# Designing a minibinder against a bacterial STAS domain-containing protein

Target sequence: MNKPVECHIRVDPPWLMINPVGYFAEALGKKLTESVKAVNLQGLKYVIFDFSEAPVVNSNGLAALIDICENLQDTHHLEIGFCKMSNLVLEAFQIAGMNQVGTLFATVEEAKAYFGS

Starting minibinder: DDDDDDDLYVRIIEDPAAAGGSPPDRYYRIVFITPDGEVLTLNFTLTYADARDLADKIARLYRRRRRR

The predicted pose of the binder on its target:
Amino acid sequence: MNKPVECHIRVDPPWLMINPVGYFAEALGKKLTESVKAVNLQGLKYVIFDFSEAPVVNSNGLAALIDICENLQDTHHLEIGFCKMSNLVLEAFQIAGMNQVGTLFATVEEAKAYFGS
Amino acid sequence: DDDDDDDLYVRIIEDPAAAGGSPPDRYYRIVFITPDGEVLTLNFTLTYADARDLADKIARLYRRRRRR
């Protein structure tokens, strides 16, 4: 039985807002990959991930997220913020070195203030 | 170009709590050694292929050297 996964994307230039929903594993990773590929990135400078509805990640989800973030940064030159992570997700991201591809924030407002300044 | 430190940054160990015996029932965890020598463990139970894939990606992140 499949668990529901969603990936809400909002384009508000210069911001790309991404809100993954559900267990951040292979299925959500694939959904995120497909959803991001469908976005017109013209005029965007920043990507903000809001993890408030994705409180758990596994290895397949993390692997997919790394690939997505490297592509967004290296190919599209977007700066990346990770926001509202559970303690479990935050710990995994810190150990995996996600701070090498983006910046970790407690809130979306902090990310916007940091990048907007 | 390979500096010989991939094994010191990222190691894959067998997870005895998840072991069912012989392959393919074995599961693994990823252990990281920071440049300061601190040992960190990522608490995922992984097949070897998934552990290798994730460990390679993480090693790549650490090589990005966002600071000098």

All structures and changes in binding described here were predicted by computation, not measured.

## The binder's helix at the target's acidic residues

With Arg60Gly + Arg64Gln in place, the binder was predicted to fall far short of the starting design, our initial reference. Both arginines lay on the binder's helix: Arg60 formed salt bridges with target Asp67 and Glu70, while Arg64 paired with Glu70 and Asp74 and hydrogen-bonded to Gln73. The variant could not be placed reliably on the target. Removing two positive charges from an acidic surface was the likely cause, although glycine may also have loosened the helix.

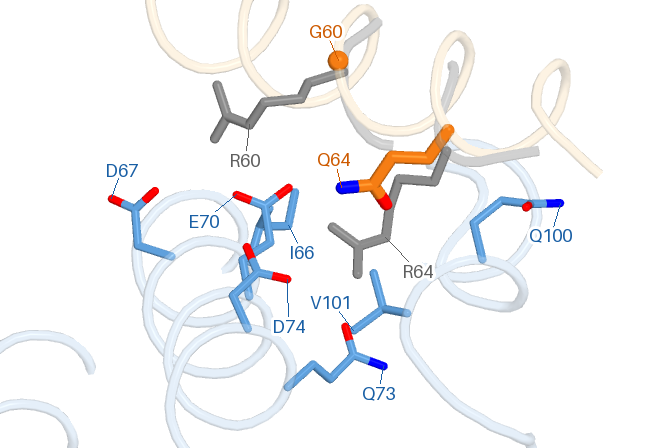
Arg60Gly + Arg64Gln near target Asp67, Glu70, Gln73 and Asp74, with old side chains gray, new ones orange and target residues blue. Only one of the repeated predictions is pictured each time, with dashes for its possible hydrogen bonds; the discussion ignores those that don't recur across predictions.

## Strands and loops near target Ser59 and Ile95

According to the prediction, Tyr9Lys + Leu46Met made the binder better at holding the target, and this variant became the reference. Position 9, on the first strand, had no stable contact with either side chain. In a binder loop, Met46 rested against target Ser59 just as leucine had. The contacts therefore did not explain the gain or assign it to either change.

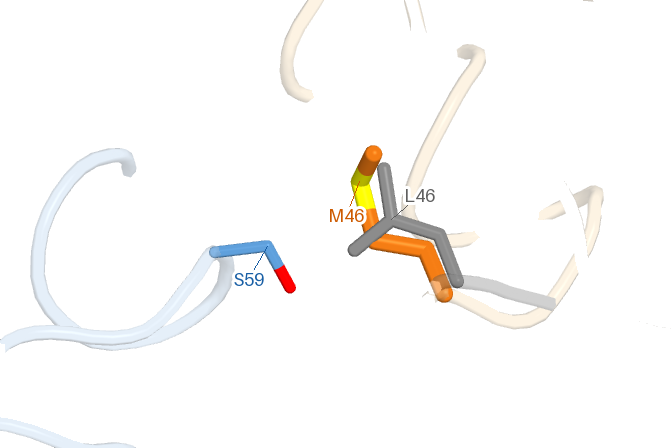
Leu46Met beside target Ser59.

The Phe32Leu + Thr45Arg variant's predicted affinity was much higher than the reference's, so both changes were carried forward into a new reference. Leu32, on the second strand, kept phenylalanine's contact with target Ile95, and loop position 45 made no lasting contact before or after. Elsewhere, binder Leu61 gained packing against target Gly97, and binder Tyr62 gained a hydrogen bond to that glycine's backbone. Perhaps the smaller leucine let the helix settle more closely.

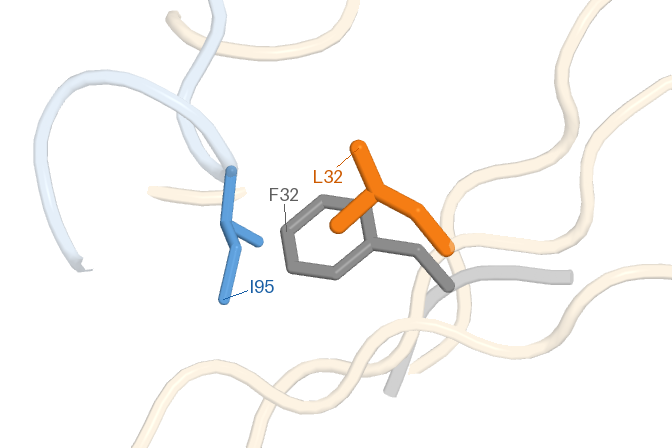
Phe32Leu beside target Ile95.

Leu32Phe + Asp50Glu came out weaker than the reference in the prediction. Glu50, on the helix, preserved aspartate's hydrogen bond to target Asn60 and added packing there, while Phe32 still touched target Ile95. However, binder Leu61 lost target Gly97, and binder Tyr62 lost its bonds to the backbone of target Gln94 and Gly97. The Gly97 contacts had arrived with Leu32 and left with it, casting suspicion on the phenylalanine.

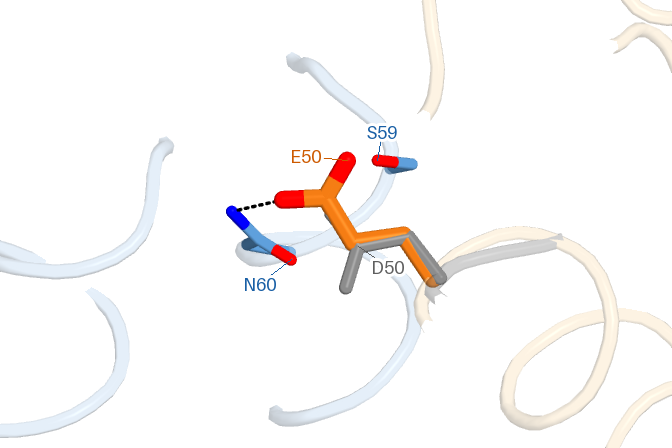
Asp50Glu near target Ser59 and Asn60.

## The helix and its neighbors along target residues 63 to 100

Modeling suggested that, upon Asp5Pro + Arg65Gly, the binder roughly retained its affinity, and the reference stayed unchanged. Loop position 5 had no regular partner on the target in either form. Arg65, late in the helix, had leaned on target Gln100, which glycine hardly reached. That contact appeared dispensable.

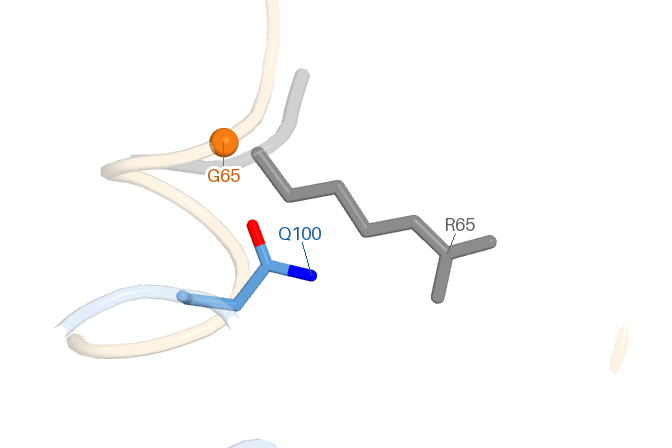
Arg65Gly beside target Gln100.

With Ile58Met + Arg65Gln in place, the binder approximately matched the reference in predicted binding, and neither change was kept. Met58, on the helix, covered target Ala96 as isoleucine had, suggesting room for another nonpolar side chain of similar size. Gln65 only grazed target Gln100, again at no evident cost.

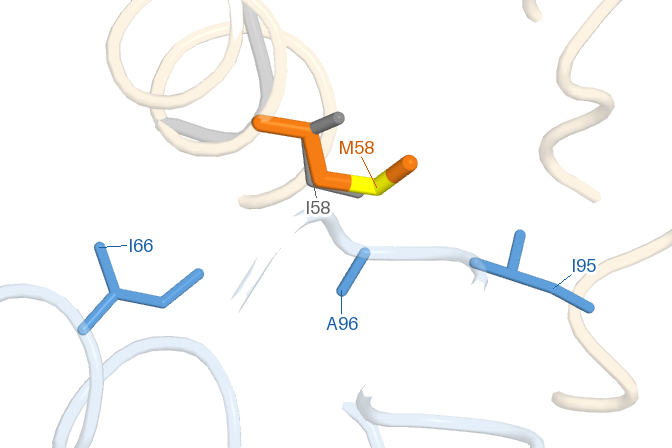
Ile58Met near target Ile66, Ile95 and Ala96.

According to the prediction, Leu32Phe + Tyr62Lys made the binder far worse at holding the target. In the reference, helix residue Tyr62 hydrogen-bonded to the backbone of target Gln94, Ile95 and Gly97 and packed against Ala96, Gly97 and Gln100. Lysine kept only the Ile95 bond, probably because a flexible chain could not replace a broad ring with a polar tip. Phe32 still met target Ile95 but may have added to the loss.

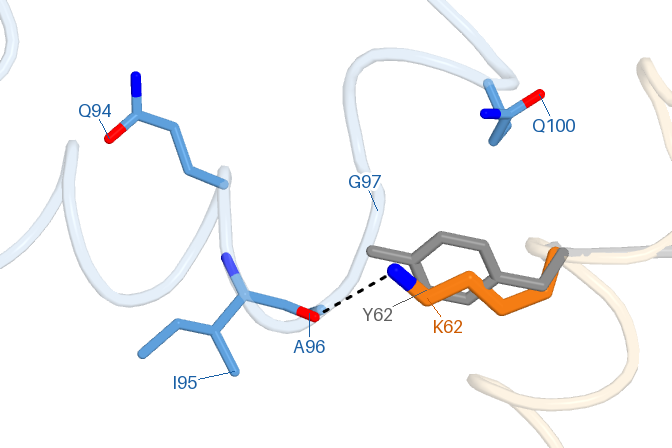
Tyr62Lys near target Gln94, Ile95, Ala96, Gly97 and Gln100.

The Leu42Ala + Ile58Lys variant's computed affinity was far below the reference's, and no dependable bound arrangement emerged. Binder loop residue Leu42 had packed against target Ala92 and Ile95, and binder Ile58 against Ala96. Alanine would leave part of this nonpolar patch uncovered, while lysine would bring a charge onto it. Either could have been responsible.

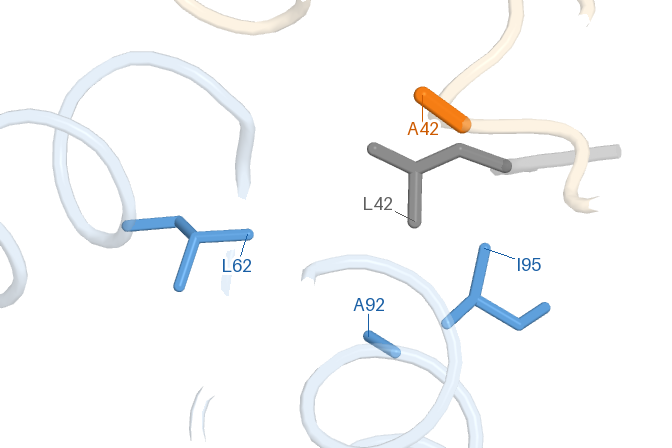
Leu42Ala near target Leu62, Ala92 and Ile95, with the variant laid onto the earlier design's pose.

Against the reference, Lys57Tyr + Arg65Thr was predicted to be much weaker, and its position on the target was uncertain. Helix residue Lys57 had done two jobs, laying its hydrocarbon stem along target Ala63 and Ile66 and forming a salt bridge with Asp67. Tyrosine offered bulk without the charge. Since binder Arg65 and its Gln100 contact had already proved expendable, position 57 was the likelier cause.

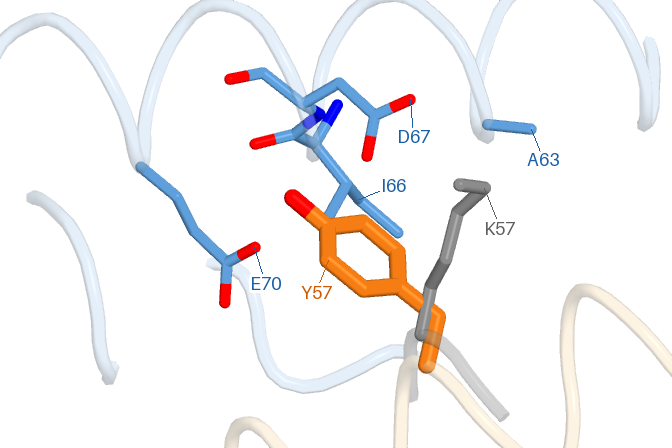
Lys57Tyr near target Ala63, Ile66, Asp67 and Glu70, with the variant laid onto the earlier design's pose.

## The binder's Phe44 loop and second strand

Modeling suggested that, upon Phe44Glu + Arg65His, the binder lost affinity. Phe44 had spread across target Val57, Asn58, Ser59, Leu62 and Ala92. Glutamate still touched Asn58 and Ser59 and hydrogen-bonded to Ser59's side chain and backbone, but it gave up the three nonpolar partners. Binder Leu42 also lost target Ala92, whereas His65 maintained contact with target Gln100. New hydrogen bonds apparently did not repay the lost hydrophobic packing.

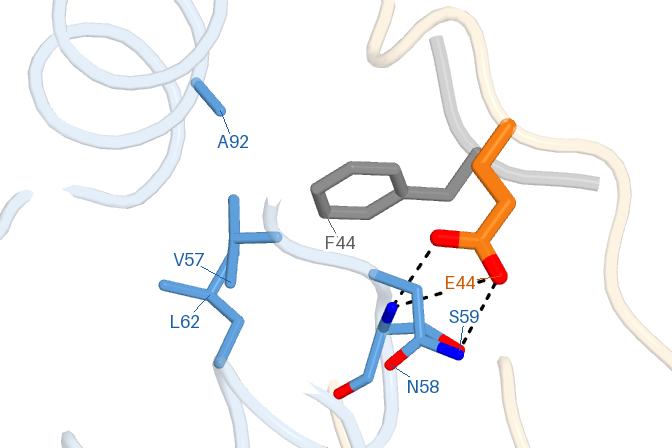
Phe44Glu near target Val57, Asn58, Ser59, Leu62 and Ala92.

With Leu32Ile + Phe44Arg in place, the binder underperformed the reference by a wide predicted margin. Ile32 still reached target Ile95, but Arg44 traded all the ring's packing for a hydrogen bond to the backbone of target Val57. Binder Tyr62 also lost its bonds to target Gln94 and Gly97. Both charges had now fared poorly at position 44, consistent with a need for a nonpolar group, though isoleucine's share remained unknown.

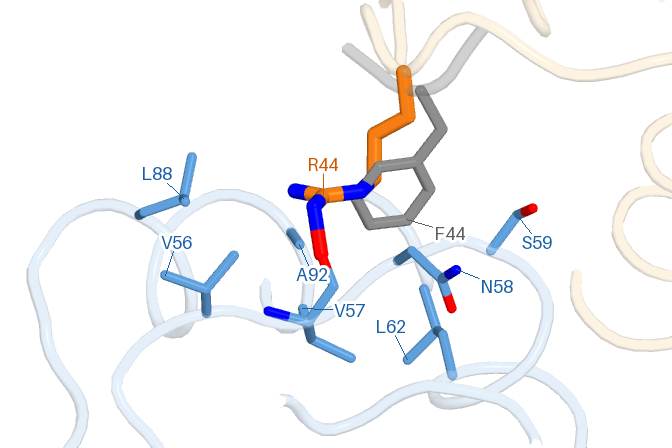
Phe44Arg near target Val56, Val57, Asn58, Ser59, Leu62, Leu88 and Ala92.

According to the prediction, Leu32Phe + Arg65Gly made the binder worse at holding the target. Phe32 retained contact with target Ile95, Gly65 scarcely met target Gln100, and binder Leu61 again lost target Gly97. Because Arg65Gly had been tolerated earlier, this was the clearest evidence for leucine over phenylalanine at position 32. A side chain could evidently keep its own partner while disturbing contacts elsewhere.

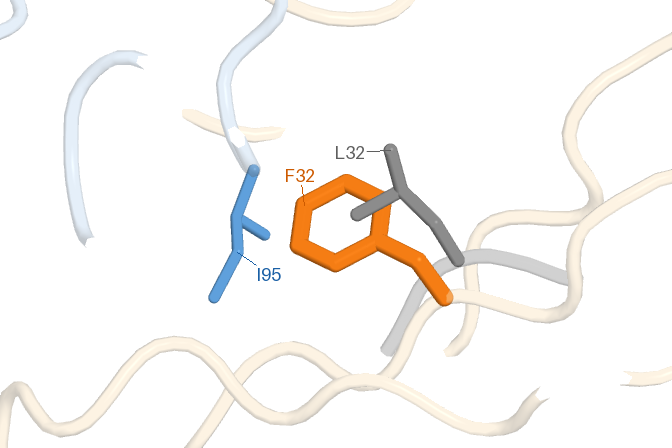
Leu32Phe beside target Ile95.

## The helix around target Ile66 and Gly97

The Leu61Phe + Arg65Asn variant's modeled affinity was much lower than the reference's. Binder Leu61 had nestled among target Ile66, Glu70, Gly97, Met98 and Val101. The larger, rigid ring lost Ile66 and Met98, suggesting a poor fit despite its hydrophobicity. Binder Arg60 also stopped packing against target Glu70, and binder Tyr62 lost its bond to target Gln94. Asn65 made little contact with target Gln100, a loss tolerated before.

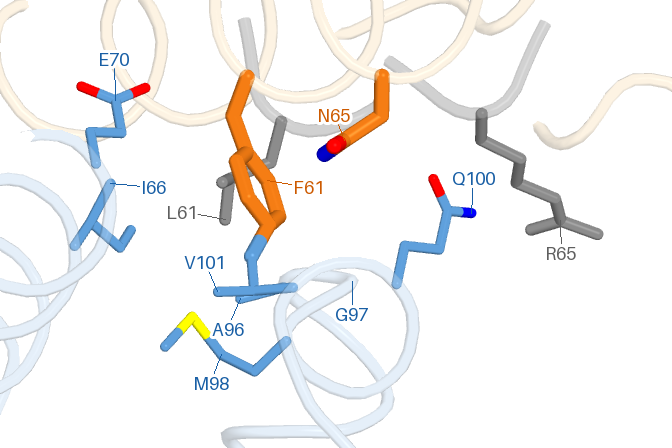
Leu61Phe + Arg65Asn near target Ile66, Glu70, Gly97, Met98, Gln100 and Val101.

Asp50His + Tyr62Ser was computed to bind more weakly than the reference. His50 merely brushed target Asn60, to which aspartate had hydrogen-bonded. Ser62 held none of tyrosine's contacts, and binder Leu61 lost target Gly97. Serine's hydroxyl was presumably on too short a side chain to reach the target backbone, but the two changes' costs could not be separated.

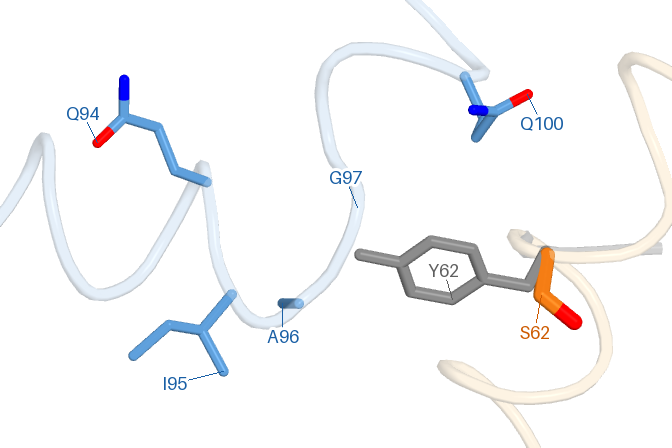
Tyr62Ser near target Gln94, Ile95, Ala96, Gly97 and Gln100.

Modeling suggested that, upon Leu61Asn + Arg65Tyr, the binder lost affinity. Tyr65 packed against target Gln73, Gln100 and Val101 and hydrogen-bonded to Gln73, but polar Asn61 kept only Ile66 of leucine's partners. Binder Arg60 lost its packing on target Glu70, and binder Tyr62 its bonds to target Gln94 and Ile95. Extra contacts at the rim seemingly could not offset a poorly filled hydrophobic site.

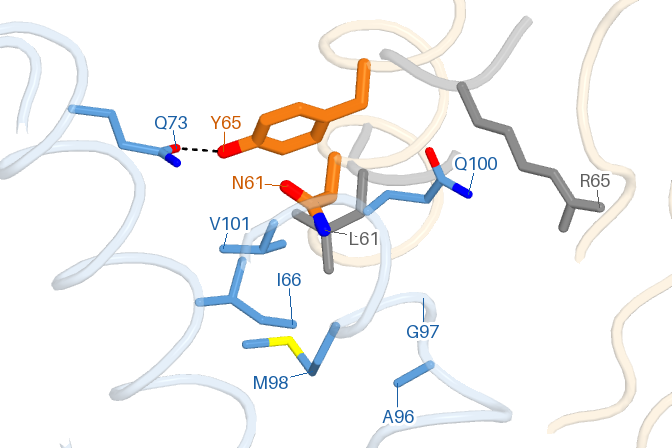
Leu61Asn + Arg65Tyr near target Ile66, Gln73, Gly97, Met98, Gln100 and Val101.

With Lys57Phe + Ile58Asn in place, the binder was predicted to perform far below the reference, and no trustworthy complex was obtained. Phenylalanine could not reproduce lysine's salt bridge with target Asp67, and asparagine would put a polar amide where isoleucine had covered target Ala96. This echoed the earlier results with an aromatic residue at 57 and a charged one at 58, without isolating either change.

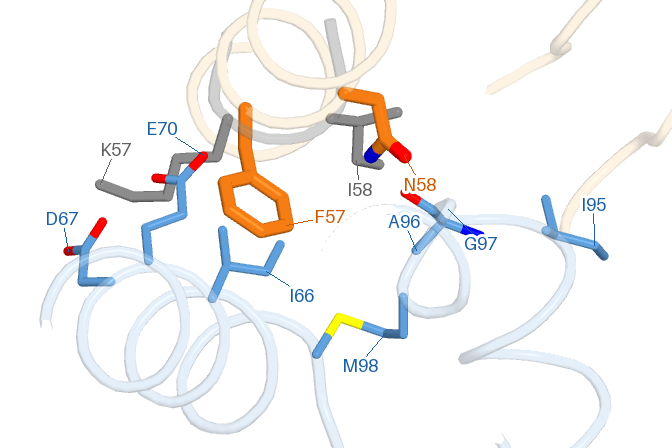
Lys57Phe + Ile58Asn near target Ile66, Asp67, Glu70, Ile95 and Ala96, with the variant laid onto the earlier design's pose.

## The whole interface

The best design carried Tyr9Lys + Phe32Leu + Thr45Arg + Leu46Met. It was predicted to bind far better than the starting design, with a confidently modeled interface.

Final sequence: DDDDDDDLKVRIIEDPAAAGGSPPDRYYRIVLITPDGEVLTLNFRMTYADARDLADKIARLYRRRRRR

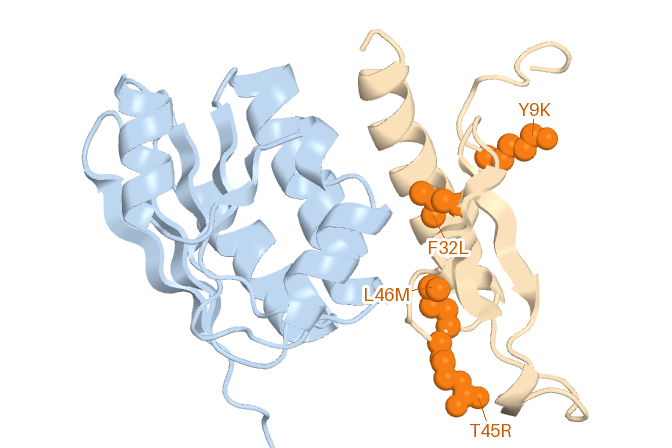
The final complex, with the target pale blue, the binder pale orange and the side chains that differ from the start as orange spheres.

The predictions favored well-fitted nonpolar side chains over the target's hydrophobic surface: binder Phe44 across Val57, Leu62 and Ala92, Leu42 against Ala92 and Ile95, isoleucine or methionine at 58 over Ala96, and Leu61 between Ile66 and Met98. Beside target Ile95, they preferred leucine to phenylalanine at binder position 32. Binder Leu54, against target Ser59, Leu62 and Ala63, was never varied.

Among polar contacts, they favored positive charges at binder positions 57, 60 and 64, facing target Asp67, Glu70 and Asp74, and Tyr62 reaching the target backbone from Gln94 to Gly97. Binder Asp50 supplied a hydrogen bond of uncertain value to target Asn60, while position 65 appeared permissive.

Since changes came in pairs, these assignments remained inferences. The predictions argued against removing the salt bridges, shrinking Leu42, replacing Tyr62 with lysine or serine, putting aromatic rings at 32 or 61, and placing polar or charged groups at 44, 58 or 61, even when new hydrogen bonds formed.